The target, a helix-turn-helix domain from Providencia: MKNSLISDLAASKLKELRVSHGYKIHDMAIKLNKSDQQLFRYEKGVNKIDLDTIINYLEVLKIDINHFFSELYSEIKRIENQSERNECYVDDCSQVELSH

The starting binder, a nanobody: QVQLVESGGALVQPGGSLRLSCAASGFTFSTYSFRWYRQAPGKEREWVAAITTGGSFITYEDSVKGRFTISRDDARNTVYLQMNSLKPEDTAVYYCAAREFYYNGRYRVSDDKDHWGQGTQVTVSS

Predicted starting complex, target first:
Amino acid sequence: MKNSLISDLAASKLKELRVSHGYKIHDMAIKLNKSDQQLFRYEKGVNKIDLDTIINYLEVLKIDINHFFSELYSEIKRIENQSERNECYVDDCSQVELSH
Amino acid sequence: QVQLVESGGALVQPGGSLRLSCAASGFTFSTYSFRWYRQAPGKEREWVAAITTGGSFITYEDSVKGRFTISRDDARNTVYLQMNSLKPEDTAVYYCAAREFYYNGRYRVSDDKDHWGQGTQVTVSS
């Protein structure tokens, strides 16, 4: 599994949960003691989100930590299964260039 | 073409119940996360409840926990808000909002665009 995939999925799920709780990025950033730009970079996967930040994020949202990681693991396994079935075993579909 | 239409708002007495519906069309319902908001006269719009893609997480604002239930029916492309034990403080226009979150084959993405309905009025008055 790619290292960035796991942290990107975690951060994007946290973003979905933040949006679902009606928090604007500024409101969440204040609660996490982070700048808006730090939080934006985590949520976009530009910076890898660390475990302490994930836990603090979930505590602000009052989301059960076990439930979050259980759902994250399930999504990872679904993606891994799809990647194995959807691997490009016909020639080179991943090498198609954007020619614009 | 993306449309959200709320319905079910009415005048009810305190202690009463209502079920709001948010009918969605023009998109792939299953990849959308949904939220209910409300706005009382002269107040800012406030978040009420949410249900994520796949229904994996359901969350509520503290003042409605135990009284309101959000649900989604992907087969009917509809989101519901069951409101029980209604109070005068619940009087507001209720809005449904949707945002897409999907896996594009490499990572999870959102275009960060909210789609809003026009709202349905709920009035709780003795």

The site was largely helical. At its center lay the target's Ser12, Lys13, Lys15, Glu16, Leu17, Val19, Ser20 and His21, flanked by a greasy patch of Leu5, Leu9 and Ile79 and by a surface formed from Ile63, His67, Phe68 and Glu71. The nanobody met the center with all its CDRs and part of its framework, the greasy patch with CDR3, and the remaining surface with CDR2.

Residues are numbered sequentially along each chain, not by an antibody scheme. Every structure and binding effect described here was computed, not measured.

## Trial 1: R35T/T53Y/R106L

In the starting design, the binder's Arg35 rested against target Val19 and Ser20, its Thr53 hydrogen-bonded to target Glu16 through both backbone and side chain, and its Arg106 grazed target Leu5. The predicted effect of R35T/T53Y/R106L was negative, and the variant could not be placed reliably on the target. Trading the threonine hydroxyl for a bulky ring may have disrupted the bonding to Glu16, but the mutations were not tested separately.

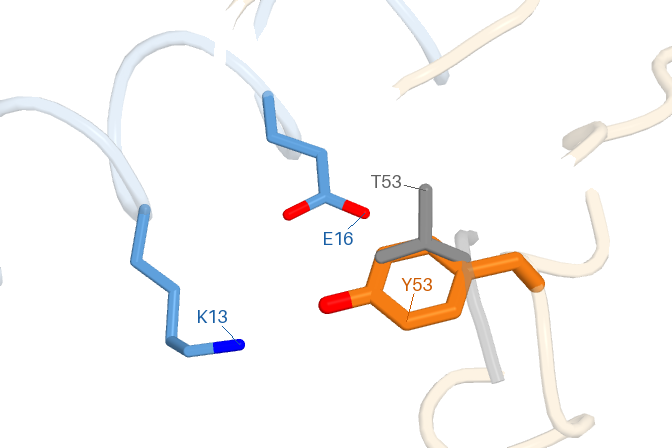
T53Y beside target Lys13 and Glu16, with the old side chain gray, the new one orange and target residues blue. Here and below, any dashes link polar atoms that lie close in one sampled model; only those that persist from model to model count as bonds in the text.

## Trial 2: F101M

F101M replaced a CDR3 ring that lay across target Lys15, Glu16 and Val19. It had a negative predicted effect. Methionine reached the same residues, although binder Ser33 lost its contact with Glu16. A flat, rigid ring probably covered this stretch of helix better than a flexible chain did.

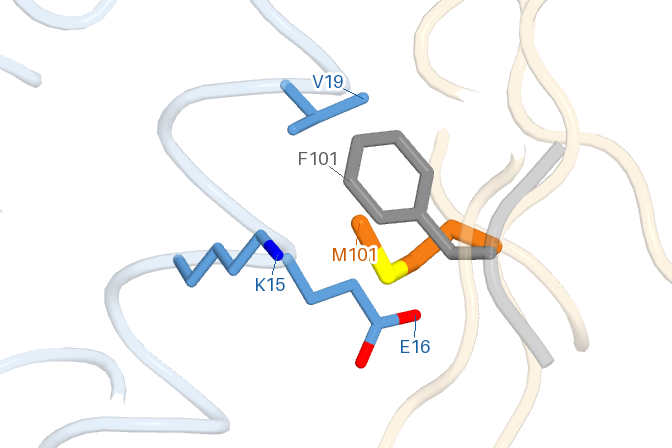
F101M with target Lys15, Glu16 and Val19, the old binder laid onto the new pose.

## Trial 3: I58T/R99Q/Y102E

Of the binder residues changed by I58T/R99Q/Y102E, only Arg99 touched the target consistently, at Val19. The predicted effect was negative. Gln99 only skimmed Val19, and the other new residues made no lasting contact. Binder Ser33 also lost its hydrogen bond to target Ser20, and binder Asp112 its salt bridge to target Lys44. Glutamine's shorter reach is one plausible cause.

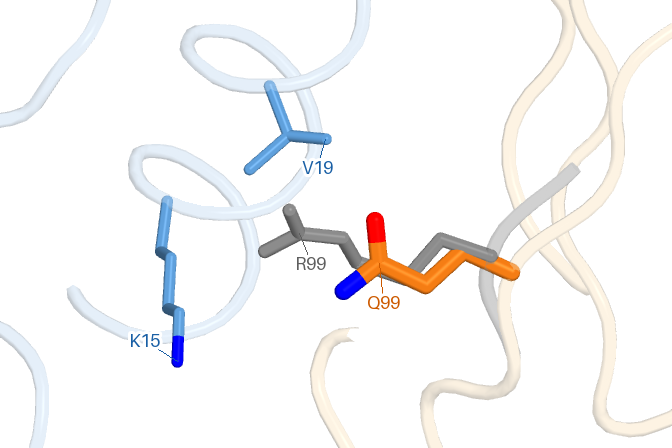
R99Q near target Lys15 and Val19.

## Trial 4: R108F

The binder's Arg108, in CDR3, lay against target Leu9 and Ser12 and formed salt bridges with Glu16 and Glu75, while sitting near the like charge of Lys13. For R108F the predicted effect was positive, and the variant displaced the starting design as the incumbent.

Phe108 settled against target Leu5, Asp8, Leu9, Ser12 and Ile79. Covering the greasy patch and removing the repulsion apparently outweighed the loss of arginine's salt bridges and of the one between binder Asp112 and target Lys44. Exposed ion pairs often contribute little, because water competes for both partners.

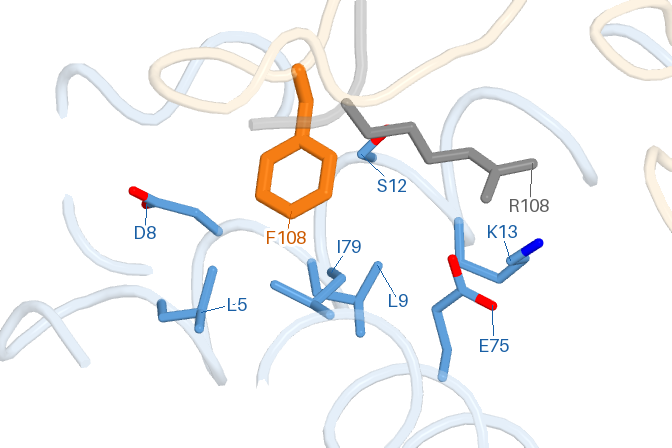
R108F among target Leu5, Asp8, Leu9, Ser12, Lys13, Glu75 and Ile79.

## Trial 5: A50N

A50N altered a CDR2 alanine whose methyl group sat against target Ser20. The predicted effect came out negative. Asn50 still touched Ser20, and binder Thr53 and Thr59 gained contacts with target Lys13 and Ile63, respectively. However, binder Ser33 lost its hydrogen bond to Ser20, while binder Arg35 and Thr53 lost their packing against target Val19 and Glu16. The larger amide seems to have disturbed its neighbors.

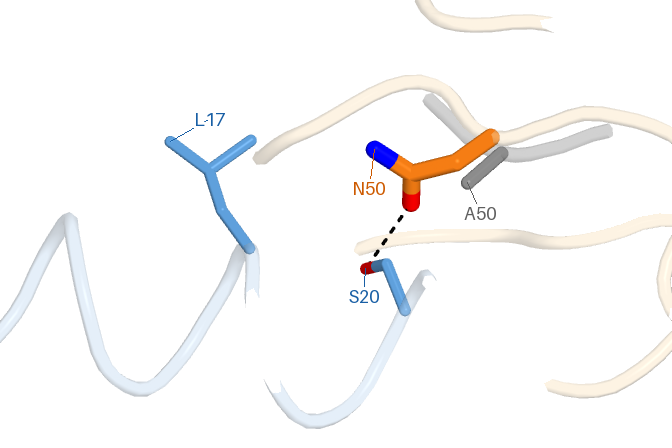
A50N beside target Leu17 and Ser20.

## Trial 6: A50H

A50H put histidine at the same binder position, opposite target Ser20. Here the predicted effect was strongly negative. His50 hydrogen-bonded to Ser20 and reached target Glu16 and Leu17, but the nanobody shifted, and the neighboring contacts lost with asparagine were lost again. Together, these variants suggested a space that suited a small side chain, where added contacts did not repay the crowding.

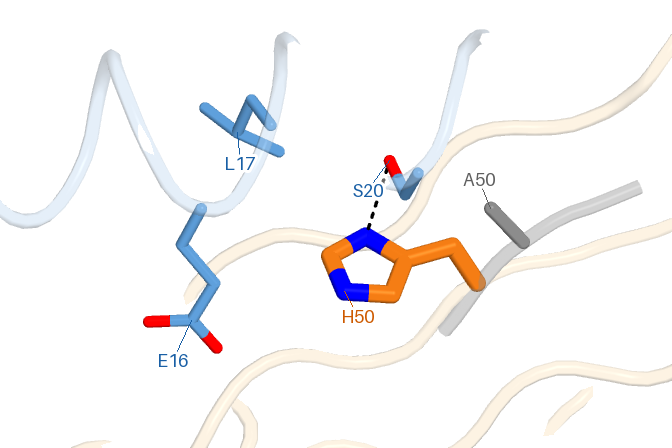
A50H with target Glu16, Leu17 and Ser20.

## Trial 7: F57L

The binder's Phe57, in CDR2, nestled among target Lys13, Leu17, Ile63, His67, Phe68 and Glu71. F57L gave a negative predicted effect. Leucine kept these partners except Ile63, while binder Thr52 and Thr59 picked up contacts with target Leu17 and Ile63. Although hydrophobic, leucine probably filled this space less completely than the ring.

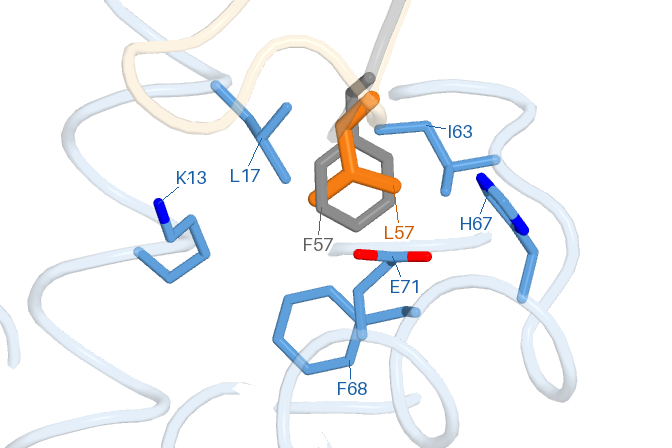
F57L among target Lys13, Leu17, Ile63, His67, Phe68 and Glu71.

## Trial 8: T59V

T59V exchanged a hydroxyl for a methyl on a CDR2 residue that leaned on target His21. The predicted effect was positive, so Val59 joined Phe108 in the incumbent. Valine touched the same histidine, and the contacts alone did not explain the gain. It may have kept threonine's shape while avoiding the cost of partly burying a polar group.

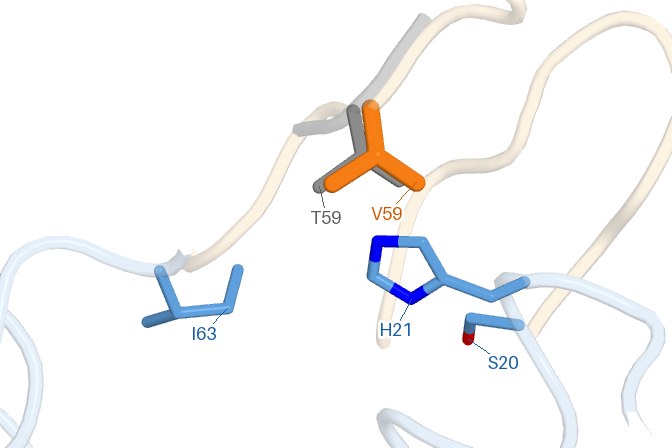
T59V near target Ser20, His21 and Ile63.

## Trial 9: S33R/R99Y/Y103F

Binder Ser33 touched target Glu16 and hydrogen-bonded to Ser20, binder Arg99 met target Val19, and binder Tyr103 lay on target Leu5 and Ile79. S33R/R99Y/Y103F produced a strongly negative predicted effect, with no dependable model of the complex. A long arginine in place of a small central serine could have caused crowding, but either of the other mutations may have contributed.

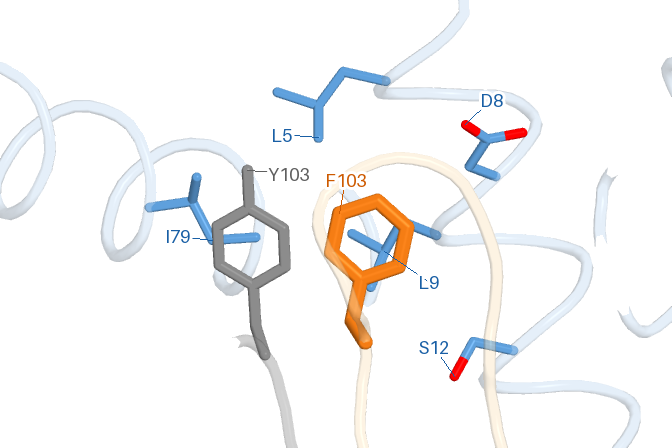
Y103F near target Leu5, Asp8, Leu9, Ser12 and Ile79, the variant laid onto the earlier design's pose.

## Trial 10: F101D

F101D substituted aspartate for the binder ring spanning target Lys15, Glu16 and Val19. Its predicted effect was strongly negative, and no convincing binding arrangement emerged. Aspartate might have paired with Lys15, but more likely it left Val19 uncovered and brought a negative charge close to Glu16. That would fit the milder setback with methionine, which was at least nonpolar.

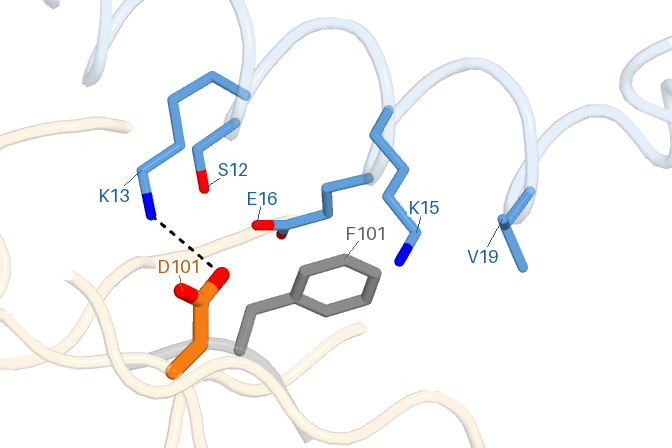
F101D with target Ser12, Lys13, Lys15, Glu16 and Val19.

## Trial 11: T53K/R106D/F108R

In the incumbent, Thr53 hydrogen-bonded to target Glu16, the backbone of Arg106 bonded to target Lys2, and Phe108 covered the greasy patch. Taken together, T53K/R106D/F108R had a negative predicted effect.

Lys53 kept the backbone bond to Glu16 but not the side-chain bond, Asp106 only brushed Lys2, and the restored Arg108 found no stable partner on the target. Binder Ser33 gained a hydrogen bond to Glu16, while binder Ser110 lost one to target Lys15. Uncovering the patch probably contributed, given the result for R108F alone.

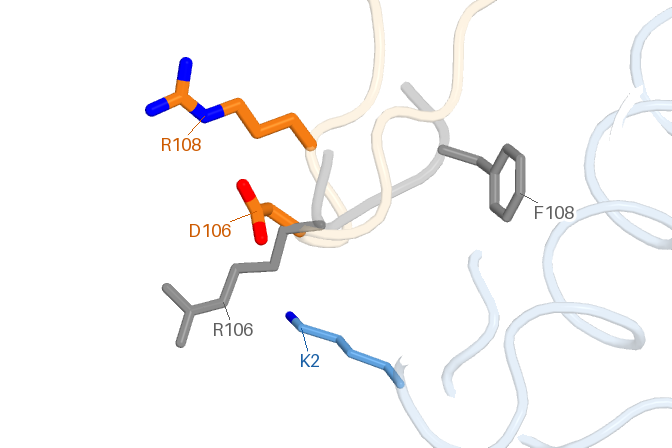
F108R and R106D with target Lys2, the old binder laid onto the new pose.

## Trial 12: F57M

F57M changed the CDR2 ring that now sat among target Leu17, Ile63, His67, Phe68 and Glu71. The predicted effect was large and negative. Methionine retained all but Glu71; elsewhere, binder Thr53 lost its packing against target Glu16, and binder Arg106 its bond to target Lys2. As with leucine, hydrophobicity seemed insufficient without the ring's breadth and rigidity.

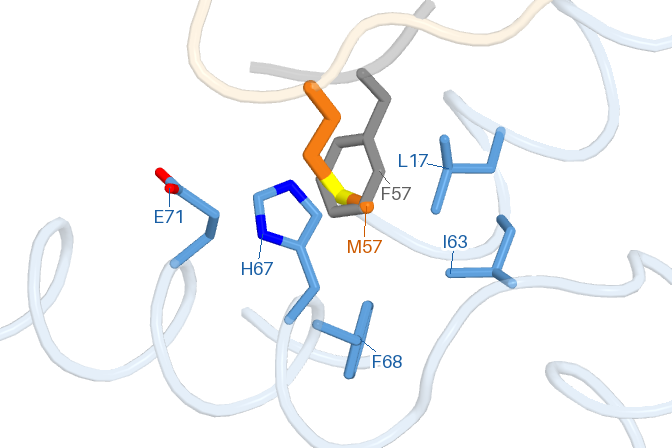
F57M among target Leu17, Ile63, His67, Phe68 and Glu71.

## Trial 13: Y103V

The binder's Tyr103 reached from CDR3 to target Leu5 and Ile79. With Y103V, the predicted effect was negative. Valine made only glancing contact with target Leu9 and Ile79. Binder Phe108 also lost target Leu5, and binder Arg106 and Ser110 lost their hydrogen bonds to the target. The large side chain may therefore have helped to position the rest of the loop.

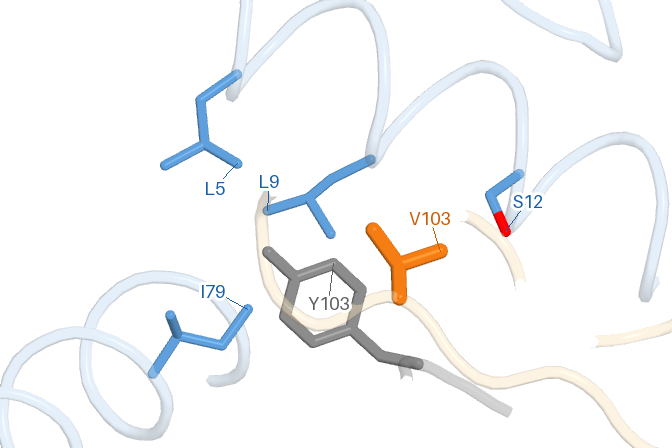
Y103V near target Leu5, Leu9, Ser12 and Ile79.

## Trial 14: S56F

In CDR2, the binder's Ser56 touched target Glu71 and hydrogen-bonded through its backbone to target His67. S56F was negative in its predicted effect. Phenylalanine stayed against Glu71, but the bond to His67 disappeared. Accommodating the ring may have moved the backbone, with little hydrophobic reward available beside a glutamate.

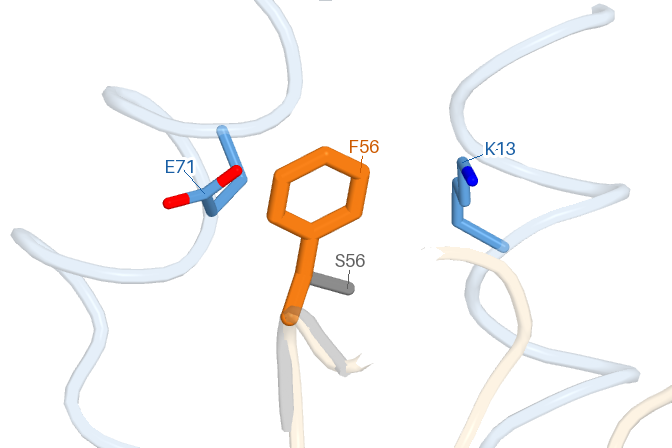
S56F beside target Lys13 and Glu71.

## Trial 15: S110I

S110I replaced a CDR3 serine that hydrogen-bonded to target Lys15. A strongly negative predicted effect followed. Isoleucine lay against the lysine without bonding to it, and a regained salt bridge between binder Asp112 and target Lys44 did not compensate. The likely cost was depriving a charged group of a polar partner.

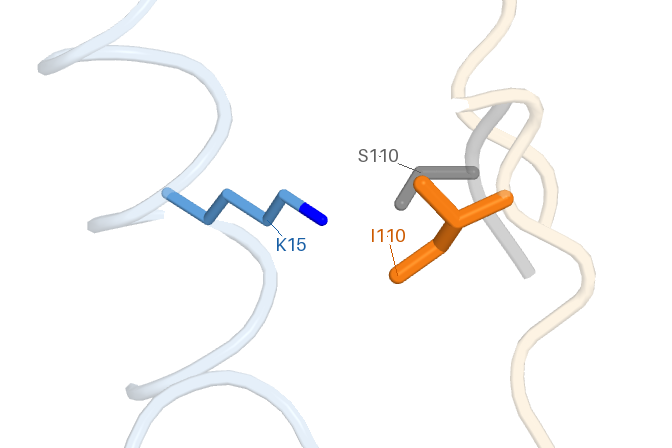
S110I beside target Lys15.

## Trial 16: S110W

S110W placed tryptophan where the same binder serine had bonded to target Lys15. The predicted effect was again strongly negative. Tryptophan also touched the lysine but made no hydrogen bond to it. That both an aliphatic and an aromatic replacement fared poorly pointed to serine's hydroxyl, its small size, or both.

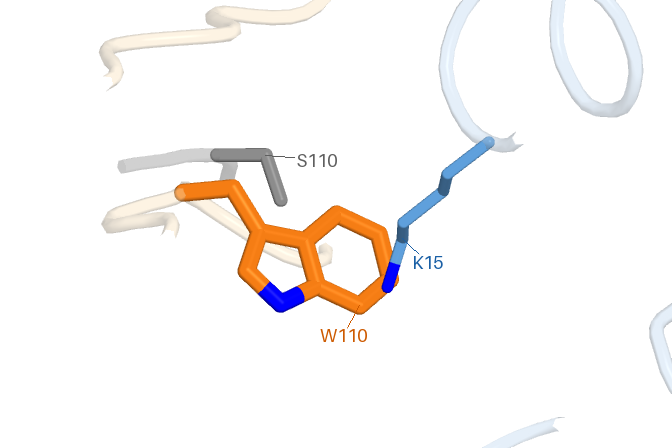
S110W beside target Lys15.

## Trial 17: I58K/Y102D/Y107P

I58K/Y102D/Y107P changed Ile58 in CDR2 and Tyr102 and Tyr107 in CDR3, none of which held a lasting contact with the target. The predicted effect was positive, and all three mutations entered the incumbent.

The new residues made no stable contacts either. However, binder Tyr103 left target Leu5 and Ile79 for Leu9 and Ser12, hydrogen-bonding to the Ser12 backbone, and binder Arg106 lost its bond to target Lys2. The benefit was probably indirect. Proline restricts the backbone and could have reshaped CDR3, but its role could not be separated from those of the new charges.

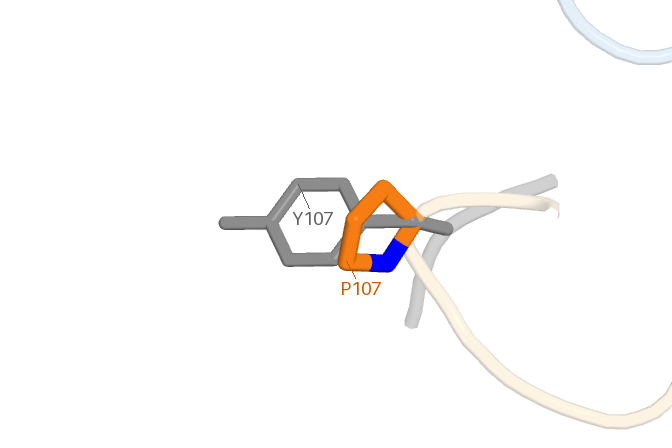
Y107P, with no target residue close enough to be drawn.

## The resulting design

The best design overall carried I58K/T59V/Y102D/Y107P/R108F, and the predicted effect relative to the start was strongly positive.

Its sequence: QVQLVESGGALVQPGGSLRLSCAASGFTFSTYSFRWYRQAPGKEREWVAAITTGGSFKVYEDSVKGRFTISRDDARNTVYLQMNSLKPEDTAVYYCAAREFDYNGRPFVSDDKDHWGQGTQVTVSS

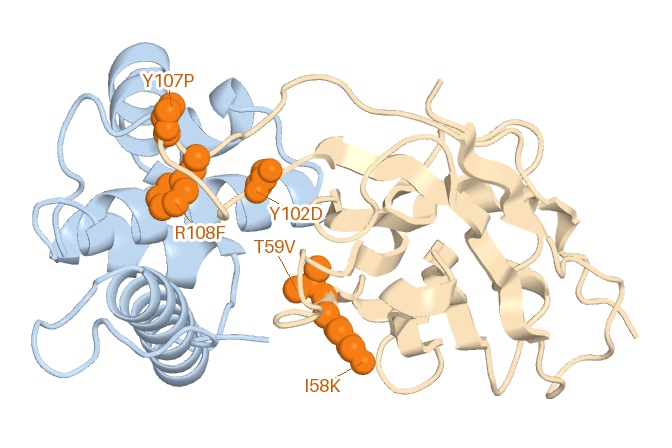
The whole final complex, with the target pale blue, the binder pale orange and the side chains that differ from the start as orange spheres.

## What the target wanted

The predictions favored aromatic rings on the target's nonpolar surfaces: binder Phe57 against target Leu17, Ile63 and Phe68, binder Phe101 over target Val19 and its neighbors, and binder Phe108 by target Leu9. Tyrosine was preferred to valine at binder position 103, and valine to threonine at position 59, against target His21.

Between the rings, the models favored small residues. Binder Ala50 fitted against target Ser20, and binder Ser110 hydrogen-bonded to target Lys15, which also paired with binder Asp112. Binder Ser33 and Thr53 remained at target Glu16, though neither was mutated alone. The final model also had polar links from binder Trp47, Asn104 and Arg106 to the target's Ser20 backbone, Arg78 and Asp8, respectively, whose individual worth was untested.

The predictions argued against bulk at binder positions 50, 56 and 110, against nonaromatic replacements at 57 and 101, and against aspartate at 101 or arginine at 108. Loop residues outside the contact surface remained worth varying, since they appeared able to change how their neighbors met the target.